# Nanobody variants against a MerR family regulator

The nanobody covers a mostly helical surface on a MerR family transcriptional regulator from Actinomycetes. Small and nonpolar side chains make up much of this patch, alongside serines and a few charged residues.

Target sequence: MYAISVAASMVSMEIQNLRVYERRGLLRPDRTEGGTRLYSADDVARLARIRDLLADGLNLAGVARVLDLEDEVDRLRARLDEAGDESGNESGDESGDESGDERRESA

Starting nanobody: QLQLVESGGGLVQAGGSLRLSCTASGSAINMGWFRQGPGKEREFVAVINTDDGAIYYVDSVKGRFTISRDNAKNTLYLQMNSLKSEDTAVYYCAALAWVSSKYKIYWGKGTRVTVSS

Here is the predicted structure of the unmutated complex.
């Protein structure tokens, strides 16, 4: 988990922009009980994606729609994997679980 | 898969200097240094954006440490001057890179810096 100043630095953004993106619903960082924002590795990755989309010329409304669509694609892909398992004729859980290495963030 | 190899750590007297190096096996959009002191959490030190050259330091190292990059060698540097005992830590290279349609953070194995009084 990263403080806001560290997360902003990792993606070369100003801290004010991270607050705008949260307010616009583009990401939802965790908070301590004291209200301090904490950014995960996934949050930093999402900020990097926001930066790329802005550099492509989208406004924040466009960025929000692309992120929503990308999230939906991820959900649909997960459902397709489960539907293959749920079709009854596969009943087994032999579907690939090699995605277990996605938790590794370095070599 | 991005690989990061640090070097340059060692033992140095307070007030001395060291230069850390980190060689990357591929491209990254941001590269930086973190450190972990004895009994402490890993903390941010410095970062450089490889596209526009933007640089940020944690306040405790401003004016003493300089981050830079050699694009031809794909190598990140941290010049550490006026070292203090508080700078004693394992220093980690980190990189933010686009891999398989996602950004990920990659870490080196670390290099130990010990600052003696």
């Amino acid at each position: 988990m990263y403080a806001i100043s560290v997360a902003a630095s990792m993606v070369s953004m100003e801290i004010q922009n991270l607050r705008v993106y949260e307010r616009r619903g583009l990401l939802r960082p965790d908070r301590t009980e004291g209200g301090t924002r904490l950014y995960s590795a996934d949050d930093v990755a999402r900020l990097a994606r926001i930066r790329d989309l802005l550099a492509d010329g989208l406004n924040l409304a466009g960025v929000a729609r692309v992120l929503d669509l990308e999230d939906e694609v991820d959900r649909l892909r997960a459902r397709l994997d489960e539907a293959g398992d749920e079709s009854g004729n596969e009943s087994g859980d032999e579907s690939g679980d090699e995605s277990g290495d996605e938790r590794r963030e370095s070599a | 898969q991005l690989q990061l190899v640090e070097s340059g750590g060692g033992l140095v007297q307070a007030g001395g200097s060291l230069r850390l190096s980190c060689t990357a096996s591929g491209s990254a959009i941001n590269m930086g240094w973190f450190r972990q002191g004895p009994g402490k959490e890993r903390e941010f030190v410095a970062v450089i954006n490889t596209d526009d050259g933007a640089i940020y330091y944690v306040d405790s190292v401003k004016g003493r440490f300089t981050i830079s990059r050699d694009n031809a060698k794909n190598t990140l540097y941290l010049q550490m001057n006026s070292l203090k005992s508080e700078d004693t830590a394992v220093y980690y290279c980190a990189a933010l890179a686009w891999v398989s349609s996602k950004y990920k953070i990659y870490w080196g194995k670390g290099t130990r810096v010990t600052v003696s009084s």

One stretch of the target contributes Tyr2, Val6 and Ser9 through Ser12, and a separate helical stretch contributes Ala41, Val44, Ala45, Ala48, Arg49, Arg51 and Asp52. All structures and binding effects here are model predictions, so experiments might show something different.

Each variant makes one swap in the binder and is compared with the baseline, the best design up to that point.

## 1. Ile105→Met

Ile105→Met leaves predicted affinity about the same. Isoleucine rests against target Tyr2, Ala41 and Val44, and the longer methionine keeps these while reaching Met10. Elsewhere, binder Asp51 gains a salt bridge to target Arg51. The added contacts bring no clear advantage, so isoleucine stays.

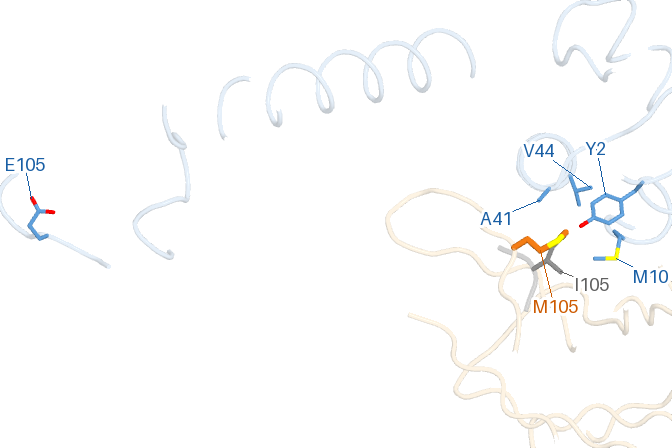
Ile105→Met, with the old side chain gray, the new one orange, and target residues including Tyr2, Met10, Ala41 and Val44 blue. These views use one predicted model apiece and draw its polar contacts as dashes; the text follows the consensus of the predictions, so the two can differ.

## 2. Tyr106→Phe

The Tyr106→Phe variant ranks about level with the baseline. The pose shifts, but neither ring makes lasting contact with the target, which may be why removing the hydroxyl matters little. The swap is not kept.

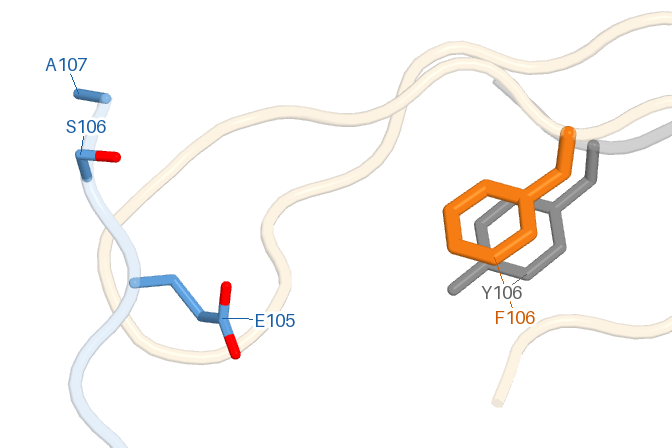
Tyr106→Phe with target Glu105, Ser106 and Ala107.

## 3. Asn30→Glu

With Asn30→Glu, predicted affinity falls. Asparagine hydrogen-bonds to target Ser12 and the backbone of Ser9 and Met10, and also lies against Met10. The variant cannot be placed reliably. Glutamate is longer and its carboxylate cannot donate hydrogen bonds, so it probably fails to reproduce this network.

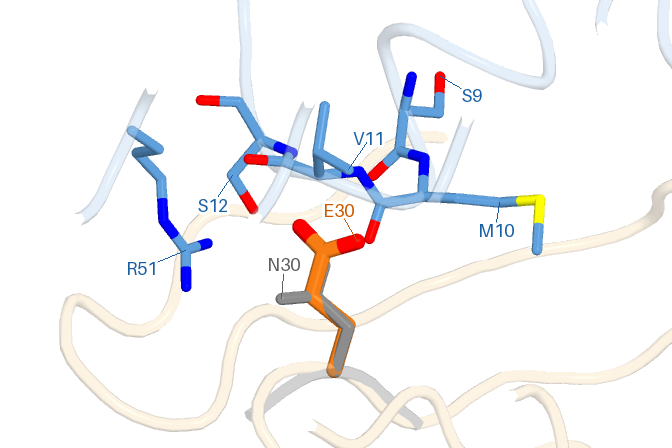
Asn30→Glu laid onto the baseline pose, with target Ser9, Met10 and Ser12.

## 4. Tyr103→Trp

Tyr103→Trp is disfavored by the calculation. Tyrosine lies across target Ala45, Ala48, Arg49 and Asp52 and hydrogen-bonds to Asp52. With tryptophan, the binding arrangement is uncertain. The indole is still aromatic, but its bulk and differently placed donor may suit this helix poorly.

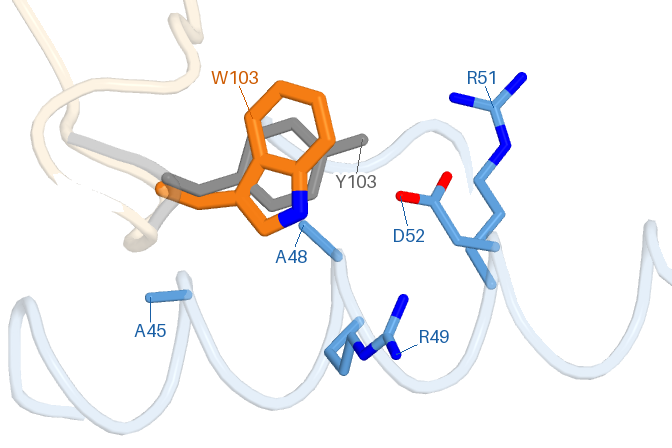
Tyr103→Trp with target Ala45, Ala48, Arg49 and Asp52.

## 5. Val47→Ala

Val47→Ala is expected to reduce affinity. Valine sits against target Ser9, whereas the alanine variant yields no dependable pose. Trimming two methyl groups plausibly leaves a gap beside this small target residue.

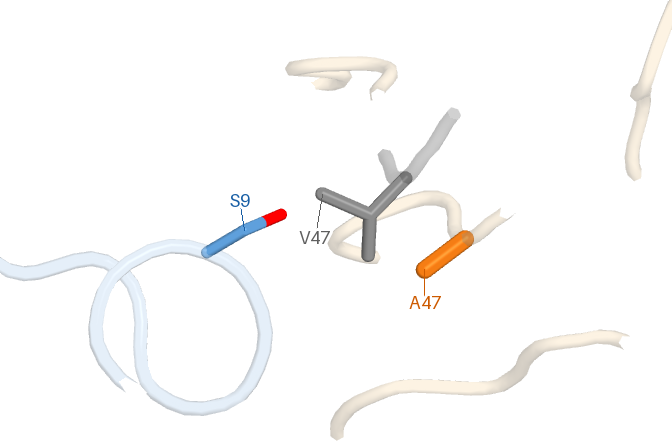
Val47→Ala with target Ser9.

## 6. Tyr103→Arg

The Tyr103→Arg variant is expected to be a weaker binder. Arginine could in principle pair with target Asp52, but no convincing complex emerges. It may cover the target's Ala45 and Ala48 less well than a ring does, and it would bring positive charge near target Arg49.

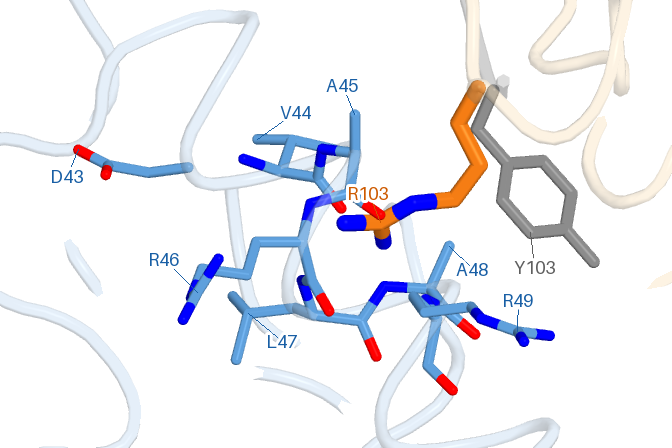
Tyr103→Arg laid onto the baseline pose, with target Ala45, Ala48 and Arg49.

## 7. Tyr103→Phe

Predicted affinity drops with Tyr103→Phe. This swap removes only the hydroxyl that bonds to target Asp52, yet the model no longer settles on a pose. That suggests the ring alone is insufficient and the hydrogen bond helps anchor the binder.

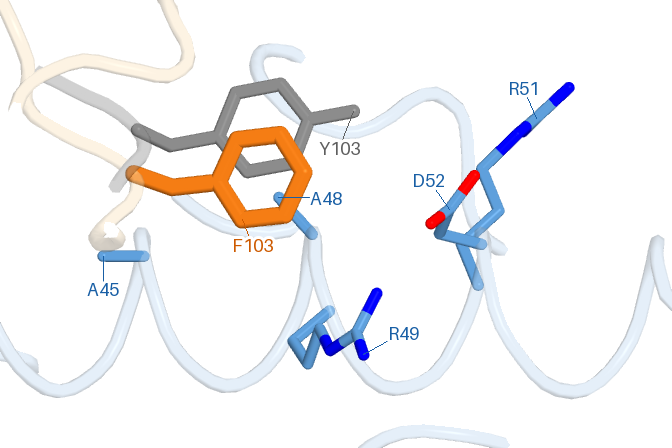
Tyr103→Phe with target Ala45, Ala48, Arg49 and Asp52.

## 8. Tyr103→Thr

Tyr103→Thr ranks worse than the baseline, and its placement is unreliable. Threonine offers a hydroxyl, but its side chain is probably too short to cover the target's alanines and reach Asp52 as tyrosine does.

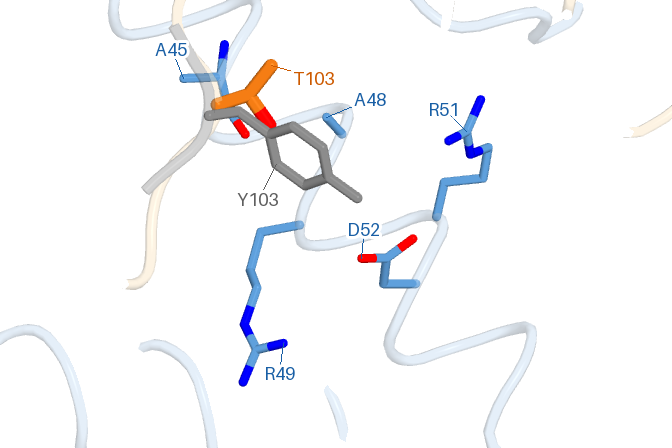
Tyr103→Thr laid onto the baseline pose, with target Ala45, Ala48, Arg49 and Asp52.

## 9. Tyr106→Arg

The calculation is roughly indifferent to Tyr106→Arg. Neither side chain engages the target consistently, although the pose moves and binder Tyr56 gains contact with target Ser12. The position appears to tolerate even a charge. The starting design remains the baseline.

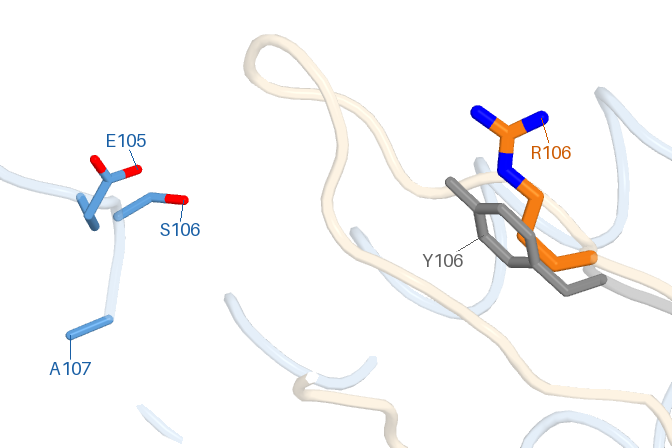
Tyr106→Arg with target Glu105, Ser106 and Ala107.

## 10. Ile105→Lys

Ile105→Lys lowers predicted affinity. Isoleucine occupies the largely nonpolar patch of target Tyr2, Ala41 and Val44, while the lysine variant has no well-defined pose. Since the similarly flexible methionine is tolerated, the likely problem is the cost of burying a charge.

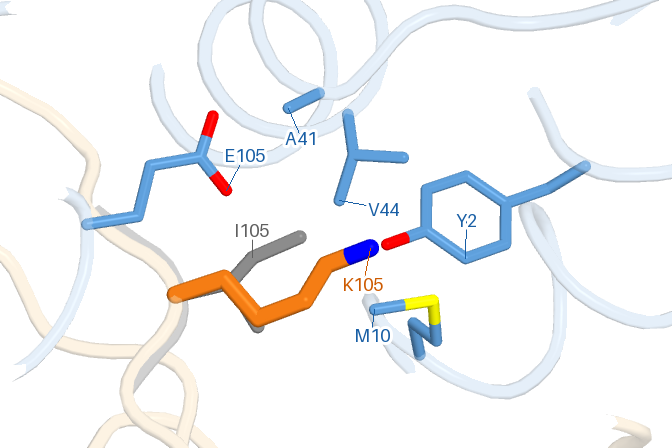
Ile105→Lys laid onto the baseline pose, with target Tyr2, Met10, Ala41 and Val44.

## 11. Lys104→Ala

With Lys104→Ala, predicted affinity rises. Lysine has no persistent partner and alanine only grazes target Ala45, so the contacts do not explain the gain. One possibility is that a small, neutral residue fits more easily between binder Tyr103 and Ile105. This variant becomes the baseline.

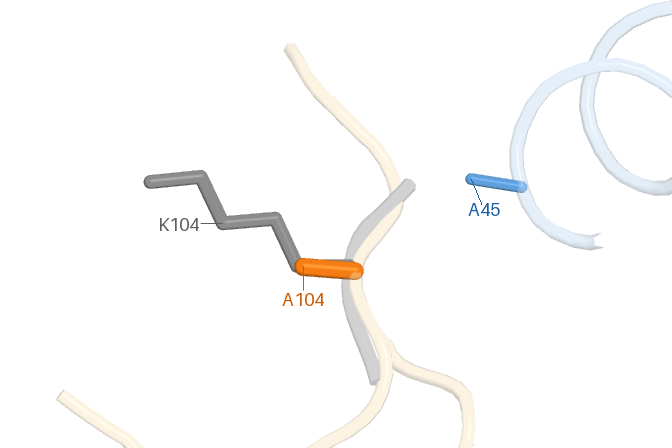
Lys104→Ala with target Ala45, the old binder laid onto the new pose.

## 12. Asn49→Ser

Asn49→Ser is favored by the calculation. Asparagine presses against target Ser12 and hydrogen-bonds to it, whereas serine only brushes it. Meanwhile, binder Leu96 gains contact with target Val11. The smaller side chain may let nearby nonpolar surfaces fit together better. Ser49 joins Ala104 in the baseline.

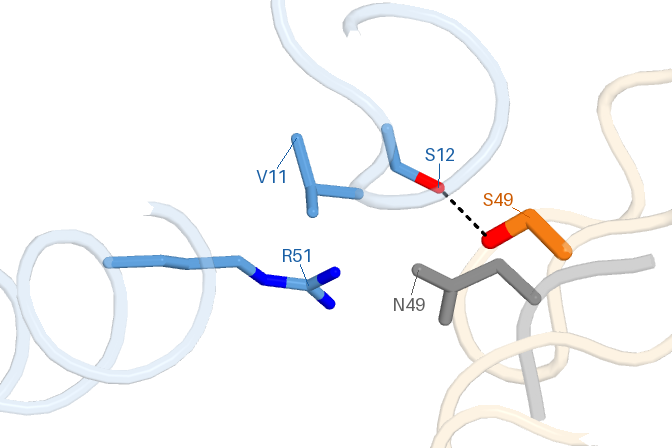
Asn49→Ser with target Val11, Ser12 and Arg51.

## 13. Asn30→Leu

The Asn30→Leu variant ranks far worse. In this baseline, asparagine touches target Met10 and hydrogen-bonds to its backbone and to Ser12. Leucine is similar in size but has no polar side-chain atoms, and no trustworthy pose results. Hydrogen bonding therefore seems to matter more here than filling space.

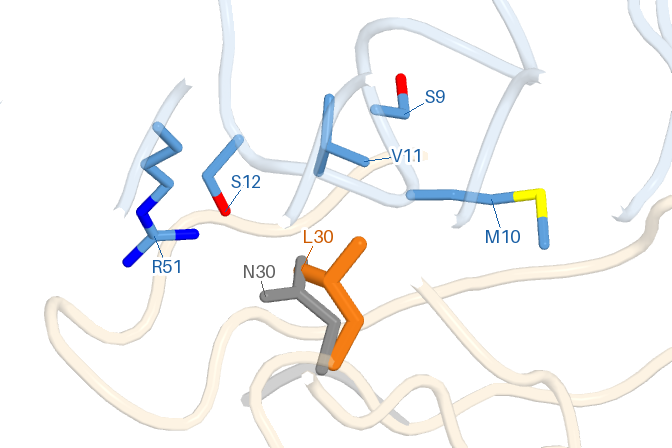
Asn30→Leu laid onto the baseline pose, with target Ser9, Met10 and Ser12.

## 14. Tyr103→Met

Predicted affinity falls sharply with Tyr103→Met, and the geometry of the complex becomes uncertain. Methionine could offer nonpolar contact to target Ala45 and Ala48, but it probably cannot replace a rigid ring that holds a hydroxyl against target Asp52.

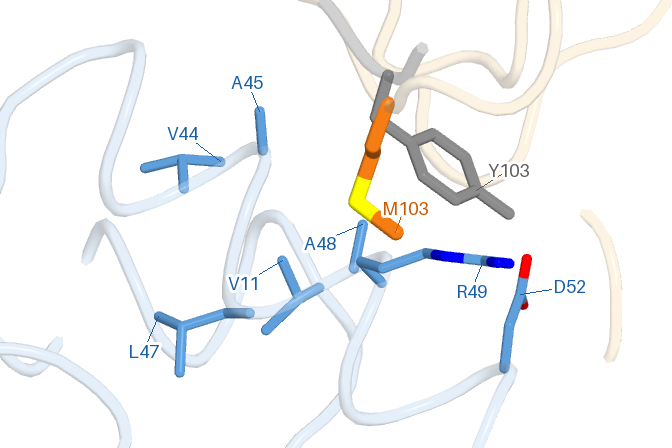
Tyr103→Met laid onto the baseline pose, with target Ala45, Ala48, Arg49 and Asp52.

## 15. Ile29→Asp

Ile29→Asp is expected to enhance affinity. Isoleucine only skims target Ala48 and Arg51, whereas aspartate forms a salt bridge with Arg51. Binder Tyr103 also gains a hydrogen bond to that arginine.

The new carboxylate does sit near the like charge of target Asp52. The binder also loses Asn30's packing against target Met10, Asp51's salt bridge to target Arg51 and Leu96's contact with target Val44. The new polar interactions apparently outweigh these costs, and Asp29 is carried forward.

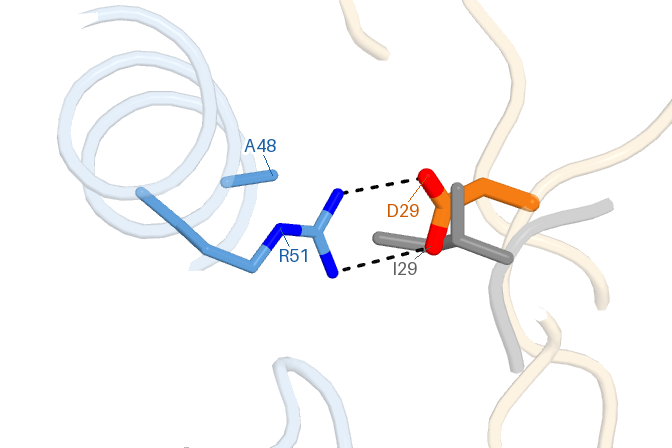
Ile29→Asp with target Ala48 and Arg51.

## 16. Tyr103→Ile

Tyr103→Ile is strongly disfavored by the calculation. Tyrosine now hydrogen-bonds to both Arg51 and Asp52 of the target while lying along their helix. The short, branched isoleucine side chain can make neither bond, which may explain why the variant has no reliable placement.

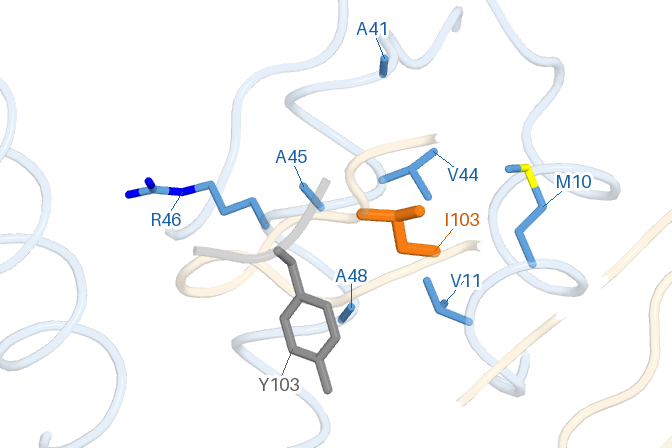
Tyr103→Ile laid onto the baseline pose, with target Val44, Ala45 and Ala48.

## 17. Asn30→Pro

The Asn30→Pro variant is expected to be a much weaker binder. Proline cannot supply asparagine's hydrogen bonds to target Ser12 and the Met10 backbone, and no clear pose is found. Its ring also restricts the binder's backbone and may distort the loop.

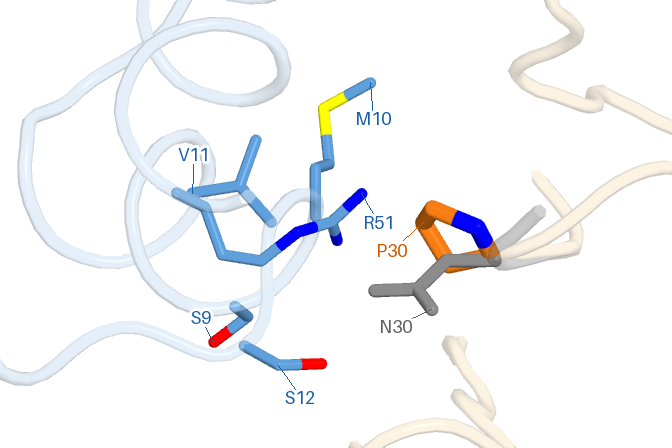
Asn30→Pro laid onto the baseline pose, with target Ser9, Met10 and Ser12.

## 18. Ile105→Leu

Ile105→Leu ranks worse. Leucine keeps isoleucine's contacts with target Tyr2, Met10 and Ala41 but loses Val44. The pose shifts, and binder Leu96 trades target Ala48 for Val44. The tolerated methionine does reach Val44, on an earlier baseline, so shape seems to count along with hydrophobicity. Isoleucine stays.

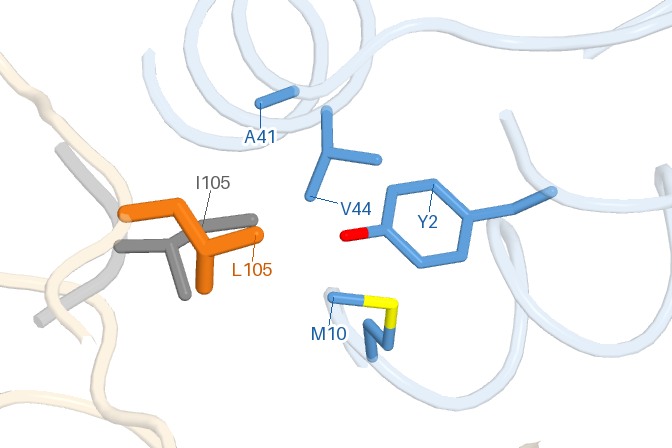
Ile105→Leu with target Tyr2, Met10, Ala41 and Val44.

## The final design

The best design combines Ile29→Asp, Asn49→Ser and Lys104→Ala. It ranks far better than the start, and its interface is predicted with confidence.

Final sequence: QLQLVESGGGLVQAGGSLRLSCTASGSADNMGWFRQGPGKEREFVAVISTDDGAIYYVDSVKGRFTISRDNAKNTLYLQMNSLKSEDTAVYYCAALAWVSSKYAIYWGKGTRVTVSS

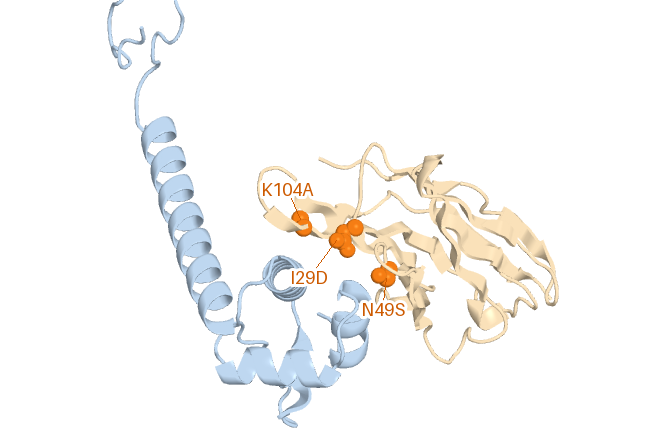
The final complex, with the target pale blue, the binder pale orange and the changed side chains Asp29, Ser49 and Ala104 as orange spheres.

## What this target wants from a binder

The predictions favor two hydrogen-bonding anchors on the binder. Tyr103 lays its ring over target Ala45, Ala48 and Arg49 and bonds to Arg51 and Asp52. Asn30 offers a compact amide to target Ser12 and the Met10 backbone. Every replacement tried at either position ranks worse.

Binder position 105 is best kept nonpolar and able to reach target Val44, as isoleucine and methionine do. The calculation also prefers aspartate at 29, facing target Arg51, and small residues at 49 and 104. In the final model, binder Ser49 hydrogen-bonds to target Ser12.

Binder Val47 and Tyr56 cover target Ser9. The binder's Phe34, Phe44, Leu96 and Trp98 add packing and its Lys102 pairs with target Asp74, though no variant tests these five. Binder position 106 tolerates both swaps tried.

By these predictions, the changes to avoid are replacing either anchor, even with a close analogue, shrinking Val47 to alanine, and putting lysine or leucine at 105.